# Editing an antibody against a helical face of a DUF4404 protein

The surface this antibody covers is a mostly helical patch on a DUF4404 family protein from Gammaproteobacteria. Proline, alanine, methionine and valine offer nonpolar footing there, with amides and charged side chains around them.

Target sequence: MSEDKLRQELERLKEEAAKLPSDDAAGRARLDEVIKRVESKLAEDQDDDDEGLFDQLQESVSHFEAEHPRATAILNDIMVTLSNMGI

The starting antibody Fv: VH: EVQLVESGGGVVQPGGSLRLSCVASGFTLGDNVMNWVRQAPGKGLEWVAFVRGAVDDKYYAESVRGRFTISRDDSKNTVFLQMDSLRPEDTAIYYCAKLELVYLDKRISFFLEHWGQGTLVTVSS VL: QSALTQPASVSGSPGQSITISCTGTTSDGGLSNYVSWYQQHPGKAPKAIIFDVSRRPSGISNRFSGSKFGNTASLTISGLQAEDEADYYCAASKDFNDWLFGGGTKVTVL

Folding the sequences together gives this model.
């Protein structure tokens, strides 16, 4: 199920956020915000916050791709799953 | 310029083994997604296996699961396909293909943009 | 067997347009939006000509166009030329793996 897959991807992303260096508070905050926005989509209660979600995910990929390939891979997986859900 | 060069094909008897190599140039394997796709003589394309290094994802077509193993060696920029317990129906040209991610407005997409020229595997008595 | 159905062959005269269909089965949840098309000349590797249903990779002529309606994707080749004579495969995937290919369509230029 696409929702189950998205929940699994979110758990993987939370694990990667916890692995960020302790002095990378900005990186952790960026992932936490993405996680919250995607979790809000799963709750199906917010439609006007859809604007810019893919932009934010793509910006997160750009931010992490040089030094955090695991987070990047999971962010791309989330974007694919959201696209499959029609979001 | 992205290039993919497959090698290691040949003639083998049923039950035998072969190891295919795909040497990449023009990019670093890194977190790129690499696929093997095969084509039996006179037939269409069939996906075989997938590998992505960043999260150690490996996936196989049901027809080869348990018999084929995909792997990579980043120091050699090379993807491998170990083929064991080969059967006559595994006879094909095996292509290595690189997936390209495309970030579009409000969506992500992807396709198999780069292909090697293939290596022929023949399984016969 | 392939779950994507293509006609075995399509033919046209130079300068005409032809269309190749690619239909998914309902048992697999329908045809995804991650549809791509691959051209293969004899003895050559496949070459991507369409991705994301209708987009062209860099360097692909605008004579190639794609569309999707419901469970069917279509590749249209306008201004048919001799070099368009090849096999054409549709492909679909819902993620980065488990690609499903059509059986292929041989295009003949008369």
């Amino acid at each position: 199920m696409s929702e189950d897959k998205l929940r699994q991807e979110l758990e993987r992303l939370k694990e990667e956020a916890a692995k960020l260096p302790s002095d990378d508070a900005a990186g952790r905050a960026r992932l936490d915000e993405v996680i919250k926005r995607v979790e809000s989509k799963l709750a199906e209660d917010q439609d006007d916050d859809d604007e810019g979600l893919f932009d934010q995910l793509q910006e997160s990929v750009s931010h992490f791709e040089a030094e955090h390939p695991r987070a990047t891979a999971i962010l791309n997986d989330i974007m694919v799953t959201l696209s499959n859900m029609g979001i | 310029e992205v290039q993919l060069v497959e090698s290691g094909g040949g003639v083998v008897q049923p039950g035998g083994s072969l190891r295919l190599s795909c040497v990449a140039s023009g990019f670093t394997l890194g977190d790129n997604v690499m696929n093997w796709v095969r084509q039996a003589p006179g037939k269409g394309l069939e996906w075989v296996a997938f590998v992505r290094g960043a999260v150690d994802d490996k996936y196989y077509a049901e027809s080869v699961r348990g018999r084929f193993t995909i792997s990579r060696d980043d120091s050699k920029n090379t993807v491998f396909l170990q083929m064991d317990s080969l059967r006559p129906e595994d006879t094909a040209i095996y292509y290595c293909a690189k997936l390209e991610l495309v970030y579009l407005d409000k969506r992500i997409s992807f396709f198999l943009e780069h292909w090697g020229q293939g290596t022929l595997v023949t399984v016969s008595s | 067997q392939s779950a994507l159905t293509q006609p075995a062959s399509v033919s046209g005269s130079p300068g005409q347009s032809i269309t190749i269909s690619c239909t998914g089965t309902t048992s697999d949840g329908g045809l995804s939006n991650y549809v791509s098309w691959y051209q293969q000349h004899p003895g050559k590797a496949p070459k991507a000509i369409i991705f994301d249903v209708s987009r062209r990779p860099s360097g692909i002529s605008n004579r190639f166009s794609g569309s999707k309606f419901g469970n069917t994707a279509s590749l249209t080749i306008s201004g048919l030329q001799a070099e368009d004579e090849a096999d054409y495969y549709c492909a679909a995937s819902k993620d980065f793996n488990d690609w499903l290919f059509g059986g292929g369509t041989k295009v003949t230029v008369l």

All structures and binding effects described here are predictions from a model, and none is an experimental result. Antibody residues carry H: for the heavy chain or L: for the light chain, and target residues have no prefix. Numbering runs sequentially along each chain, without a standard antibody scheme.

At the start, CDR-H1 and CDR-H2 lie over Pro69, Arg70 and Ala73, while CDR-H3 covers Asn76, Met79 and Val80. The light chain reaches Val80, Asn84 and Lys5. Each step is made from the best design so far and compared with it.

## Step 1: H:R52P/H:F110Y

What happens with a proline in CDR-H2 and an extra hydroxyl in CDR-H3? Computed binding goes down sharply. H:Arg52 normally rests against Ala73 and forms a salt bridge with Asp77, while H:Phe110 covers Val80. Proline cannot pair with the acid and may distort the loop, but the variant has no reliable placement in which to check this.

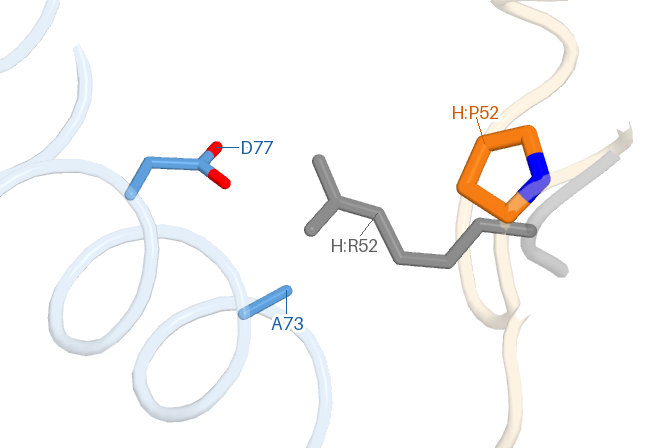
H:R52P overlaid on the earlier pose near Ala73 and Asp77, with the old side chain gray, the new one orange and target residues blue. Only one of the repeated predictions is pictured each time, with dashes for its possible hydrogen bonds; a bond that most other predictions lack is treated as absent in the text.

## Step 2: H:Y103D/H:I108W

How does CDR-H3 respond to an acid and a large aromatic ring? The modelled interaction gets much weaker, and no dependable complex emerges. H:Tyr103 ordinarily lies against Gln58, Asn76 and Met79, hydrogen bonding to Asn76, and H:Ile108 touches Asn76, Met79 and Val80. Aspartate may offer too little surface, or tryptophan too much.

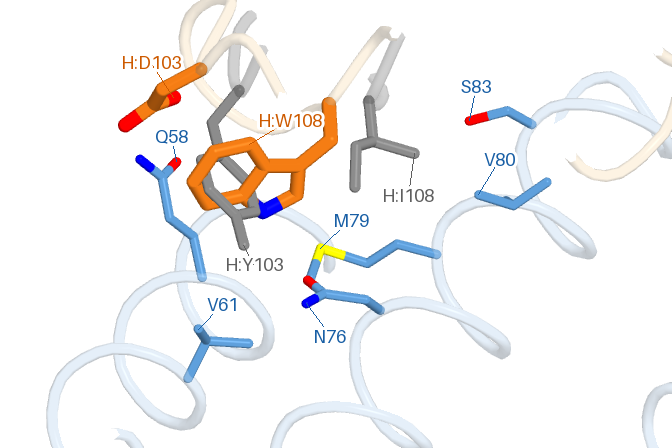
H:Y103D/H:I108W superimposed on the earlier pose, with Gln58, Asn76, Met79 and Val80.

## Step 3: H:D31Y/H:I108W

What if that tryptophan comes with a tyrosine in CDR-H1? Predicted binding is again greatly reduced. H:Asp31 originally touches Pro69, but where the new rings sit is uncertain. The shared H:I108W edit raises a suspicion of crowding near Met79 and Val80, though it is never tested alone.

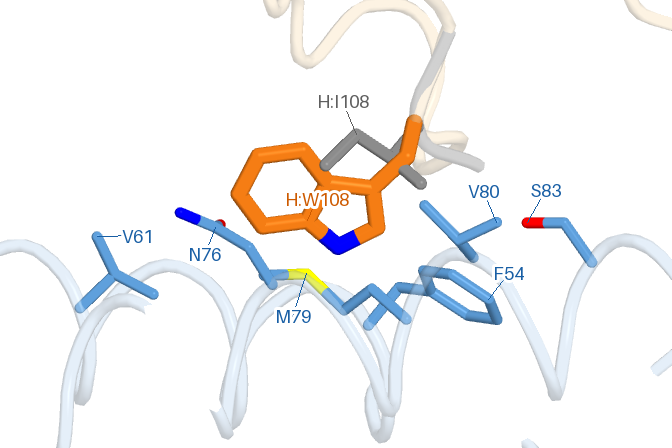
H:I108W laid onto the earlier pose beside Asn76, Met79, Val80 and Ser83.

## Step 4: H:R52N/H:I108R

Suppose CDR-H2 loses an arginine and CDR-H3 gains one? Computed binding drops steeply, leaving no trustworthy pose. Asparagine lacks the charge for the Asp77 salt bridge, and the new arginine puts a charge where isoleucine meets nonpolar Met79 and Val80. Either could be responsible.

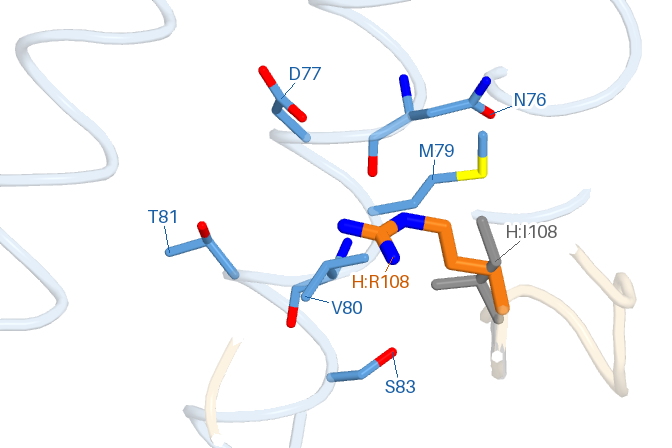
H:I108R overlaid on the earlier pose, with Asn76, Asp77, Met79 and Val80.

## Step 5: H:D31S/L:Y34F

What comes of trimming a side chain in the first CDR of each chain? Predicted binding is improved, and both edits are carried forward. H:Ser31 touches Thr72 and Ala73 as well as the aspartate's partner, Pro69. L:Phe34 gives up the tyrosine's hydrogen bond to the Val80 backbone, but stays against Val80 and also meets Asn84.

The smaller side chains may let the surfaces settle together, though neither edit can be credited separately. In this design, the backbone of H:Ile108 also hydrogen bonds to Ser83.

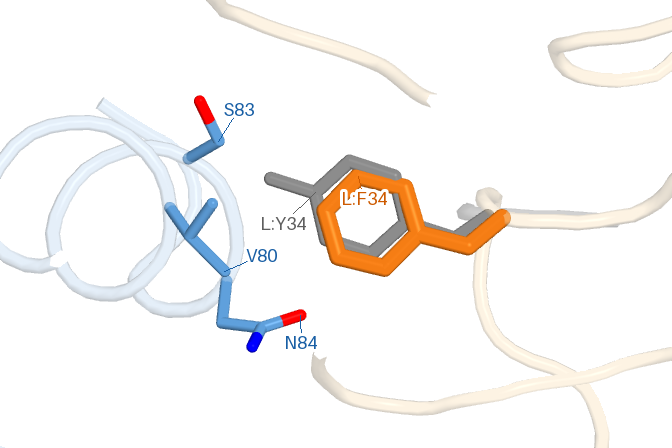
L:Y34F beside Val80, Ser83 and Asn84.

## Step 6: H:Y103H/L:F96R

How do histidine in CDR-H3 and arginine in CDR-L3 fare? They make the modelled interaction far weaker. H:His103 hydrogen bonds to Gln58 and still touches Met79, but loses the tyrosine's hold on Asn76. L:Arg96 keeps the phenylalanine's contact with Val80 and adds a salt bridge to Asp77. That bridge may not repay the cost of stripping water from a charge beside valine.

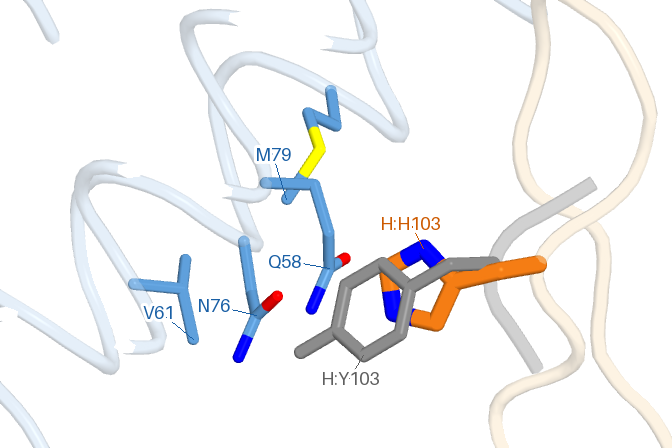
H:Y103H with Gln58, Val61, Asn76 and Met79.

## Step 7: H:R52K/H:Y103W

Does it matter if one base replaces another, and one aromatic another? Computed binding goes down. H:Lys52 keeps the Asp77 salt bridge but leaves Ala73, while H:Trp103 reaches Val61 and lets go of Asn76. Those losses seem to outweigh the gains, which include a salt bridge from H:Asp57 to Arg12.

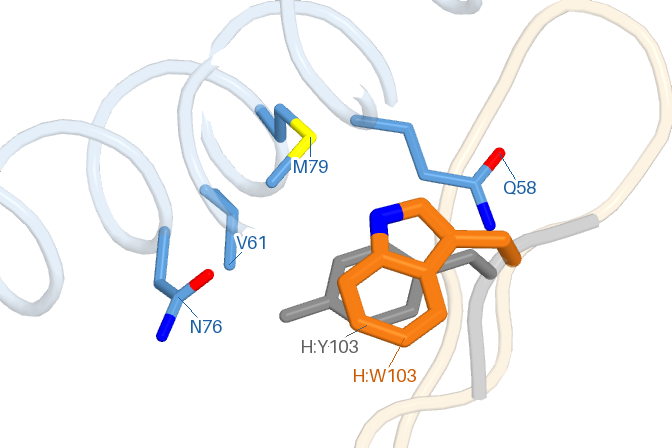
H:Y103W among Gln58, Val61, Asn76 and Met79.

## Step 8: H:I108L/L:F96V

What about reshaping nonpolar side chains in CDR-H3 and CDR-L3? Predicted binding is essentially unchanged, so neither edit is kept. H:Leu108 retains the isoleucine's contacts and adds Phe54 and Asn76, whereas the smaller L:Val96 only grazes Val80. Elsewhere, H:Arg107 gains a hydrogen bond to the Ser83 backbone, and the L:Lys94 backbone loses its bond to Asn84. Gains and losses plausibly cancel.

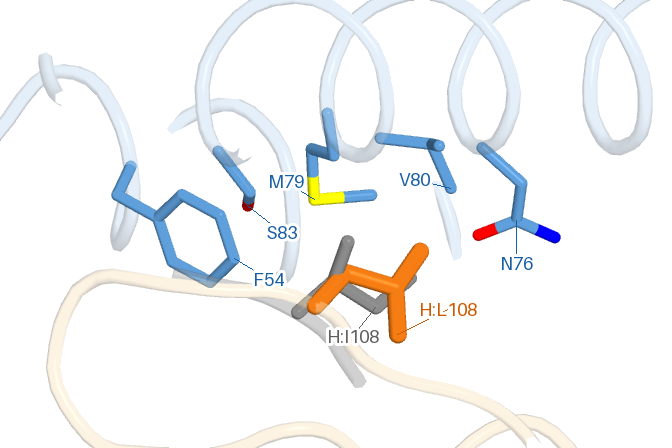
H:I108L with Phe54, Asn76, Met79, Val80 and Ser83.

## Step 9: H:Y103G/H:I108V

What follows when two CDR-H3 side chains shrink? The modelled interaction gets weaker. H:Val108 preserves the contacts with Met79, Val80 and Ser83, but H:Gly103 merely brushes Gln58 and no longer reaches Asn76 or Met79. The missing ring is the likelier cause, although the bond from L:Lys94 to Asn84 also goes.

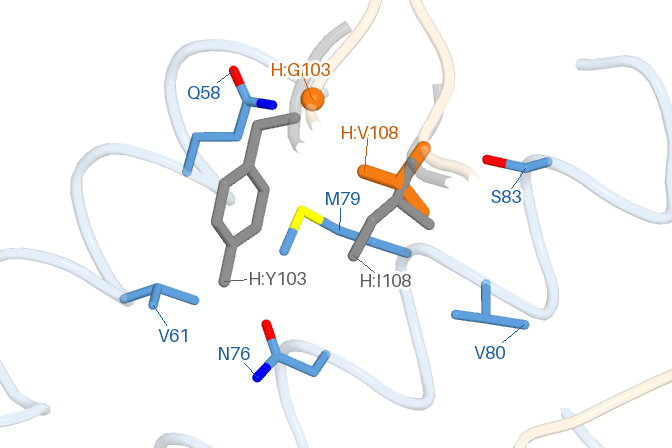
H:Y103G/H:I108V near Gln58, Asn76, Met79, Val80 and Ser83.

## Step 10: H:L101G/H:Y103N

And with glycine and asparagine in that same loop? Computed binding falls a long way, and the antibody cannot be placed with confidence. H:Leu101 and H:Tyr103 both normally press against Asn76. Shortening them together probably uncovers that part of the helix, and glycine may also loosen the loop.

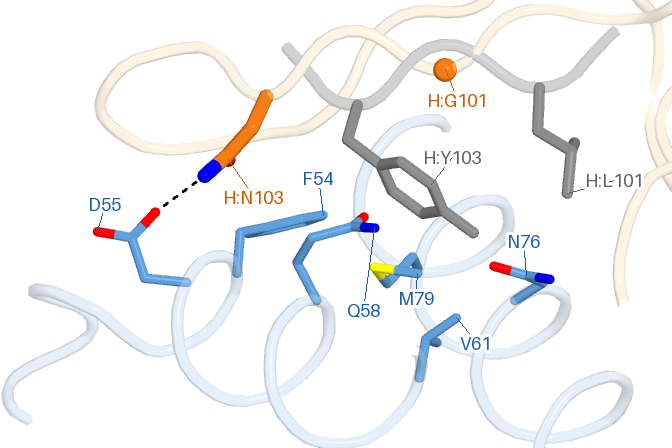
H:L101G/H:Y103N with Phe54, Gln58, Asn76 and Met79.

## Step 11: H:R107A/H:F110D

What does making CDR-H3 more negative do? Predicted binding is reduced by a wide margin. H:Ala107 skims Phe54 and Ser83 much as the arginine does, but H:Asp110 finds no lasting partner in place of the ring's contact with Val80. The light chain also loses its Lys5 salt bridge and Asn84 hydrogen bond. The contacts point mainly to H:F110D, since a carboxylate is a poor match for valine.

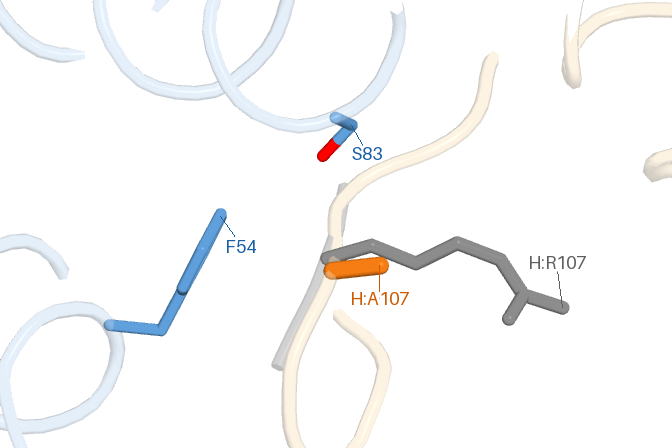
H:R107A beside Phe54 and Ser83.

## Step 12: H:L101Y/H:Y103F

What if CDR-H3 gains a tyrosine while its existing one becomes phenylalanine? Computed binding goes down. H:Tyr101 touches Asn76 as leucine does, while H:Phe103 keeps Gln58 and Met79 but loses Asn76. H:Asp57 pairs with Arg12, and L:Lys94 releases Asn84. These contacts alone cannot tell us whether the added bulk or the missing hydroxyl matters more.

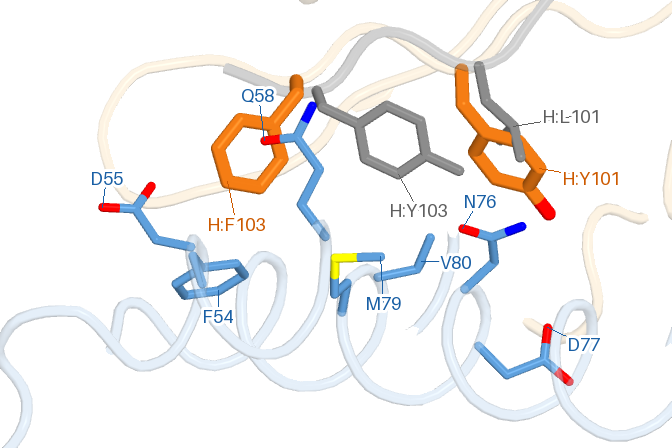
H:L101Y/H:Y103F with Gln58, Asn76, Asp77, Met79 and Val80.

## Step 13: H:Y103F/L:F96M

How does the same phenylalanine behave alongside a methionine in CDR-L3? The modelled interaction stays about as strong, and the best design so far stands. L:Met96 takes over the contact with Val80, while the hydrogen bonds to Asn76 and Asn84 are again lost. Unless methionine compensates, those bonds appear dispensable, which shifts suspicion for the previous result toward H:L101Y.

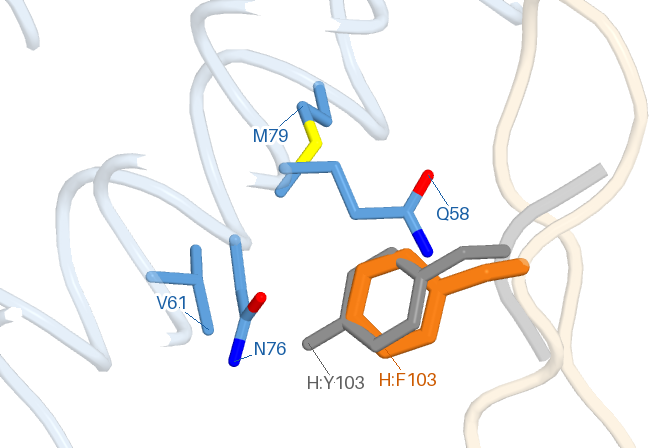
H:Y103F near Gln58, Val61, Asn76 and Met79.

## Step 14: H:A54G/H:Y103R

Where do glycine in CDR-H2 and arginine in CDR-H3 take us? Predicted binding is strongly reduced. H:Ala54 sits against Pro69 and Arg70, its backbone hydrogen bonding to the latter, whereas glycine hardly meets either. H:Arg103 forms a salt bridge with the target's Asp55 but abandons Gln58, Asn76 and Met79. The new charge pair apparently cannot replace the lost packing.

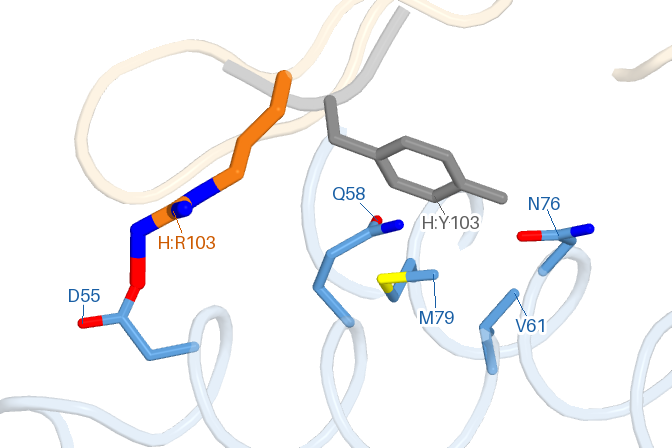
H:Y103R with the target's Asp55, Gln58, Asn76 and Met79.

## Step 15: H:V55L/L:K94F

What is the effect of a longer side chain in CDR-H2 and a ring in CDR-L3? Computed binding goes up, making this the best design so far. H:Leu55 keeps the valine's contacts with Arg70 and Ala73 and extends to Arg12 and Ile74. H:Asp57 also no longer sits close to the like charge of Asp77.

L:Phe94 loses the backbone bond to Asn84 and only skims that residue and Val80. Leucine's extra reach is thus the more visible explanation, though removing the lysine could contribute.

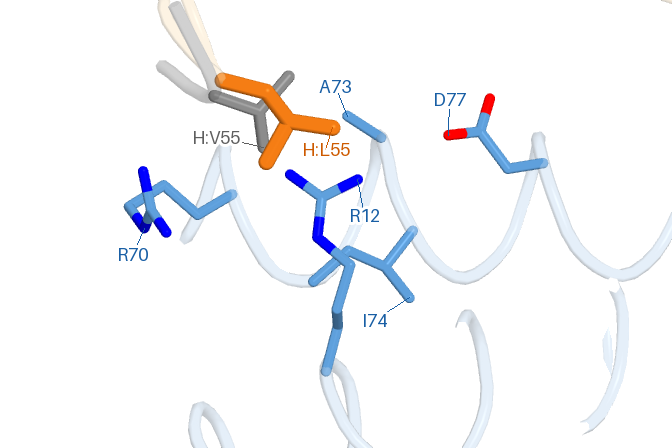
H:V55L among Arg12, Arg70, Ala73, Ile74 and Asp77.

## Step 16: H:F110L/L:F94L

What changes when leucine replaces a phenylalanine in each chain's third CDR? The modelled interaction weakens. H:Leu110 still meets Val80, and L:Leu94 remains as peripheral as the ring it replaces. L:Phe96 gains contact with Asp77, while H:Arg107 slips off Ser83. A broad ring at H:110 may cover Val80 better, but the contacts do not settle the cause.

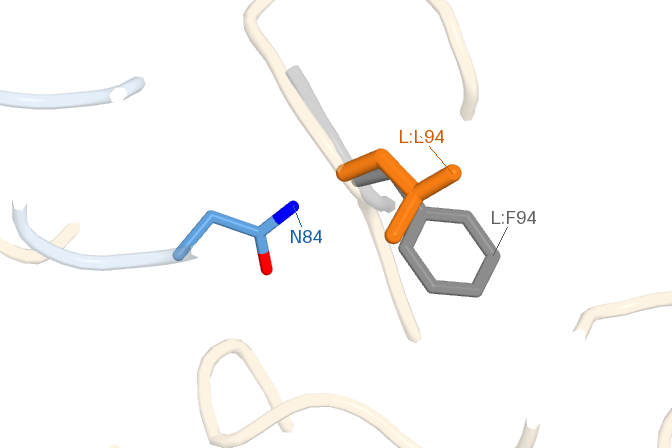
L:F94L beside Asn84.

## Step 17: H:R107L/L:F96R

Suppose an arginine leaves CDR-H3 and another enters CDR-L3? Computed binding goes down markedly. H:Leu107 makes only glancing contact with Ser83, where the arginine rests. L:Arg96 stays on Val80 and bridges to Asp77, while Arg12 lies near both the attracting H:Asp57 and the repelling H:Arg52. Together with step 6, this suggests that L:96 is a poor home for arginine, although both steps include another edit.

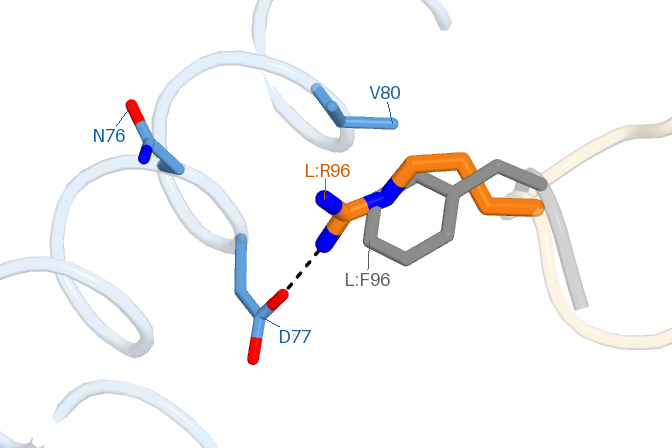
L:F96R with Asn76, Asp77 and Val80.

## Step 18: H:K106L/L:F94D

What results from removing a CDR-H3 lysine and adding a CDR-L3 aspartate? Predicted binding is about the same, and the edits are not retained. Leucine, like lysine, scarcely reaches Phe54 and Ile87. L:Asp94 stays at the fringe of Val80 and Asn84 and brushes Lys5, while H:Ile108 picks up Asn76. Both edited positions probably engage the target too lightly to matter much here.

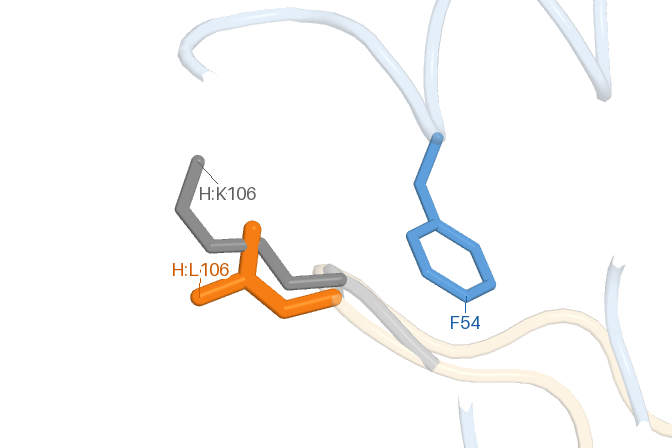
H:K106L near Phe54.

## The resulting design and what the target wants

The best design overall carries H:D31S/L:Y34F from step 5 and H:V55L/L:K94F from step 15. Its predicted binding is improved over the start, and its interface is modelled with confidence.

Its sequences: VH: EVQLVESGGGVVQPGGSLRLSCVASGFTLGSNVMNWVRQAPGKGLEWVAFVRGALDDKYYAESVRGRFTISRDDSKNTVFLQMDSLRPEDTAIYYCAKLELVYLDKRISFFLEHWGQGTLVTVSS VL: QSALTQPASVSGSPGQSITISCTGTTSDGGLSNFVSWYQQHPGKAPKAIIFDVSRRPSGISNRFSGSKFGNTASLTISGLQAEDEADYYCAASFDFNDWLFGGGTKVTVL

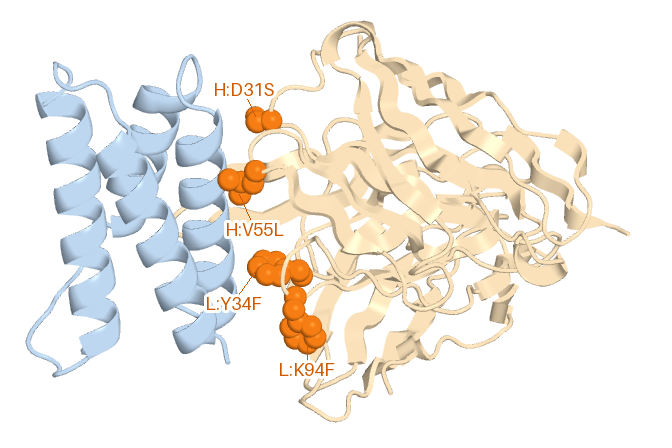
The whole complex, with the target pale blue, the antibody pale orange and side chains that differ from the start as orange spheres.

The predictions favor nonpolar cover for Met79 and Val80. H:Ile108 touches both, and H:Phe110, L:Phe34 and L:Phe96 gather around Val80. Leucine at H:108 and methionine or valine at L:96 appear tolerated in the pairs tried. Nearby, the preference is for leucine at H:101 against Asn76, and tyrosine or perhaps phenylalanine at H:103 across Gln58 and Met79.

In CDR-H2, the favored arrangement has H:Arg52 pairing with Asp77 while touching Ala73, H:Ala54 on Pro69, and H:Leu55 reaching Ile74 and Arg12. At the rim, L:Asp95 pairs with Lys5 and H:Arg107 rests on Ser83, while H:106 and L:94 seem more permissive.

Because the edits come in pairs, each single-position rule is an inference. With that caution, the predictions argue against charges at H:103, H:108, H:110 and L:96, even when they make a salt bridge. They also disfavor tryptophan at H:108 and glycine in place of a side chain that lies against the target.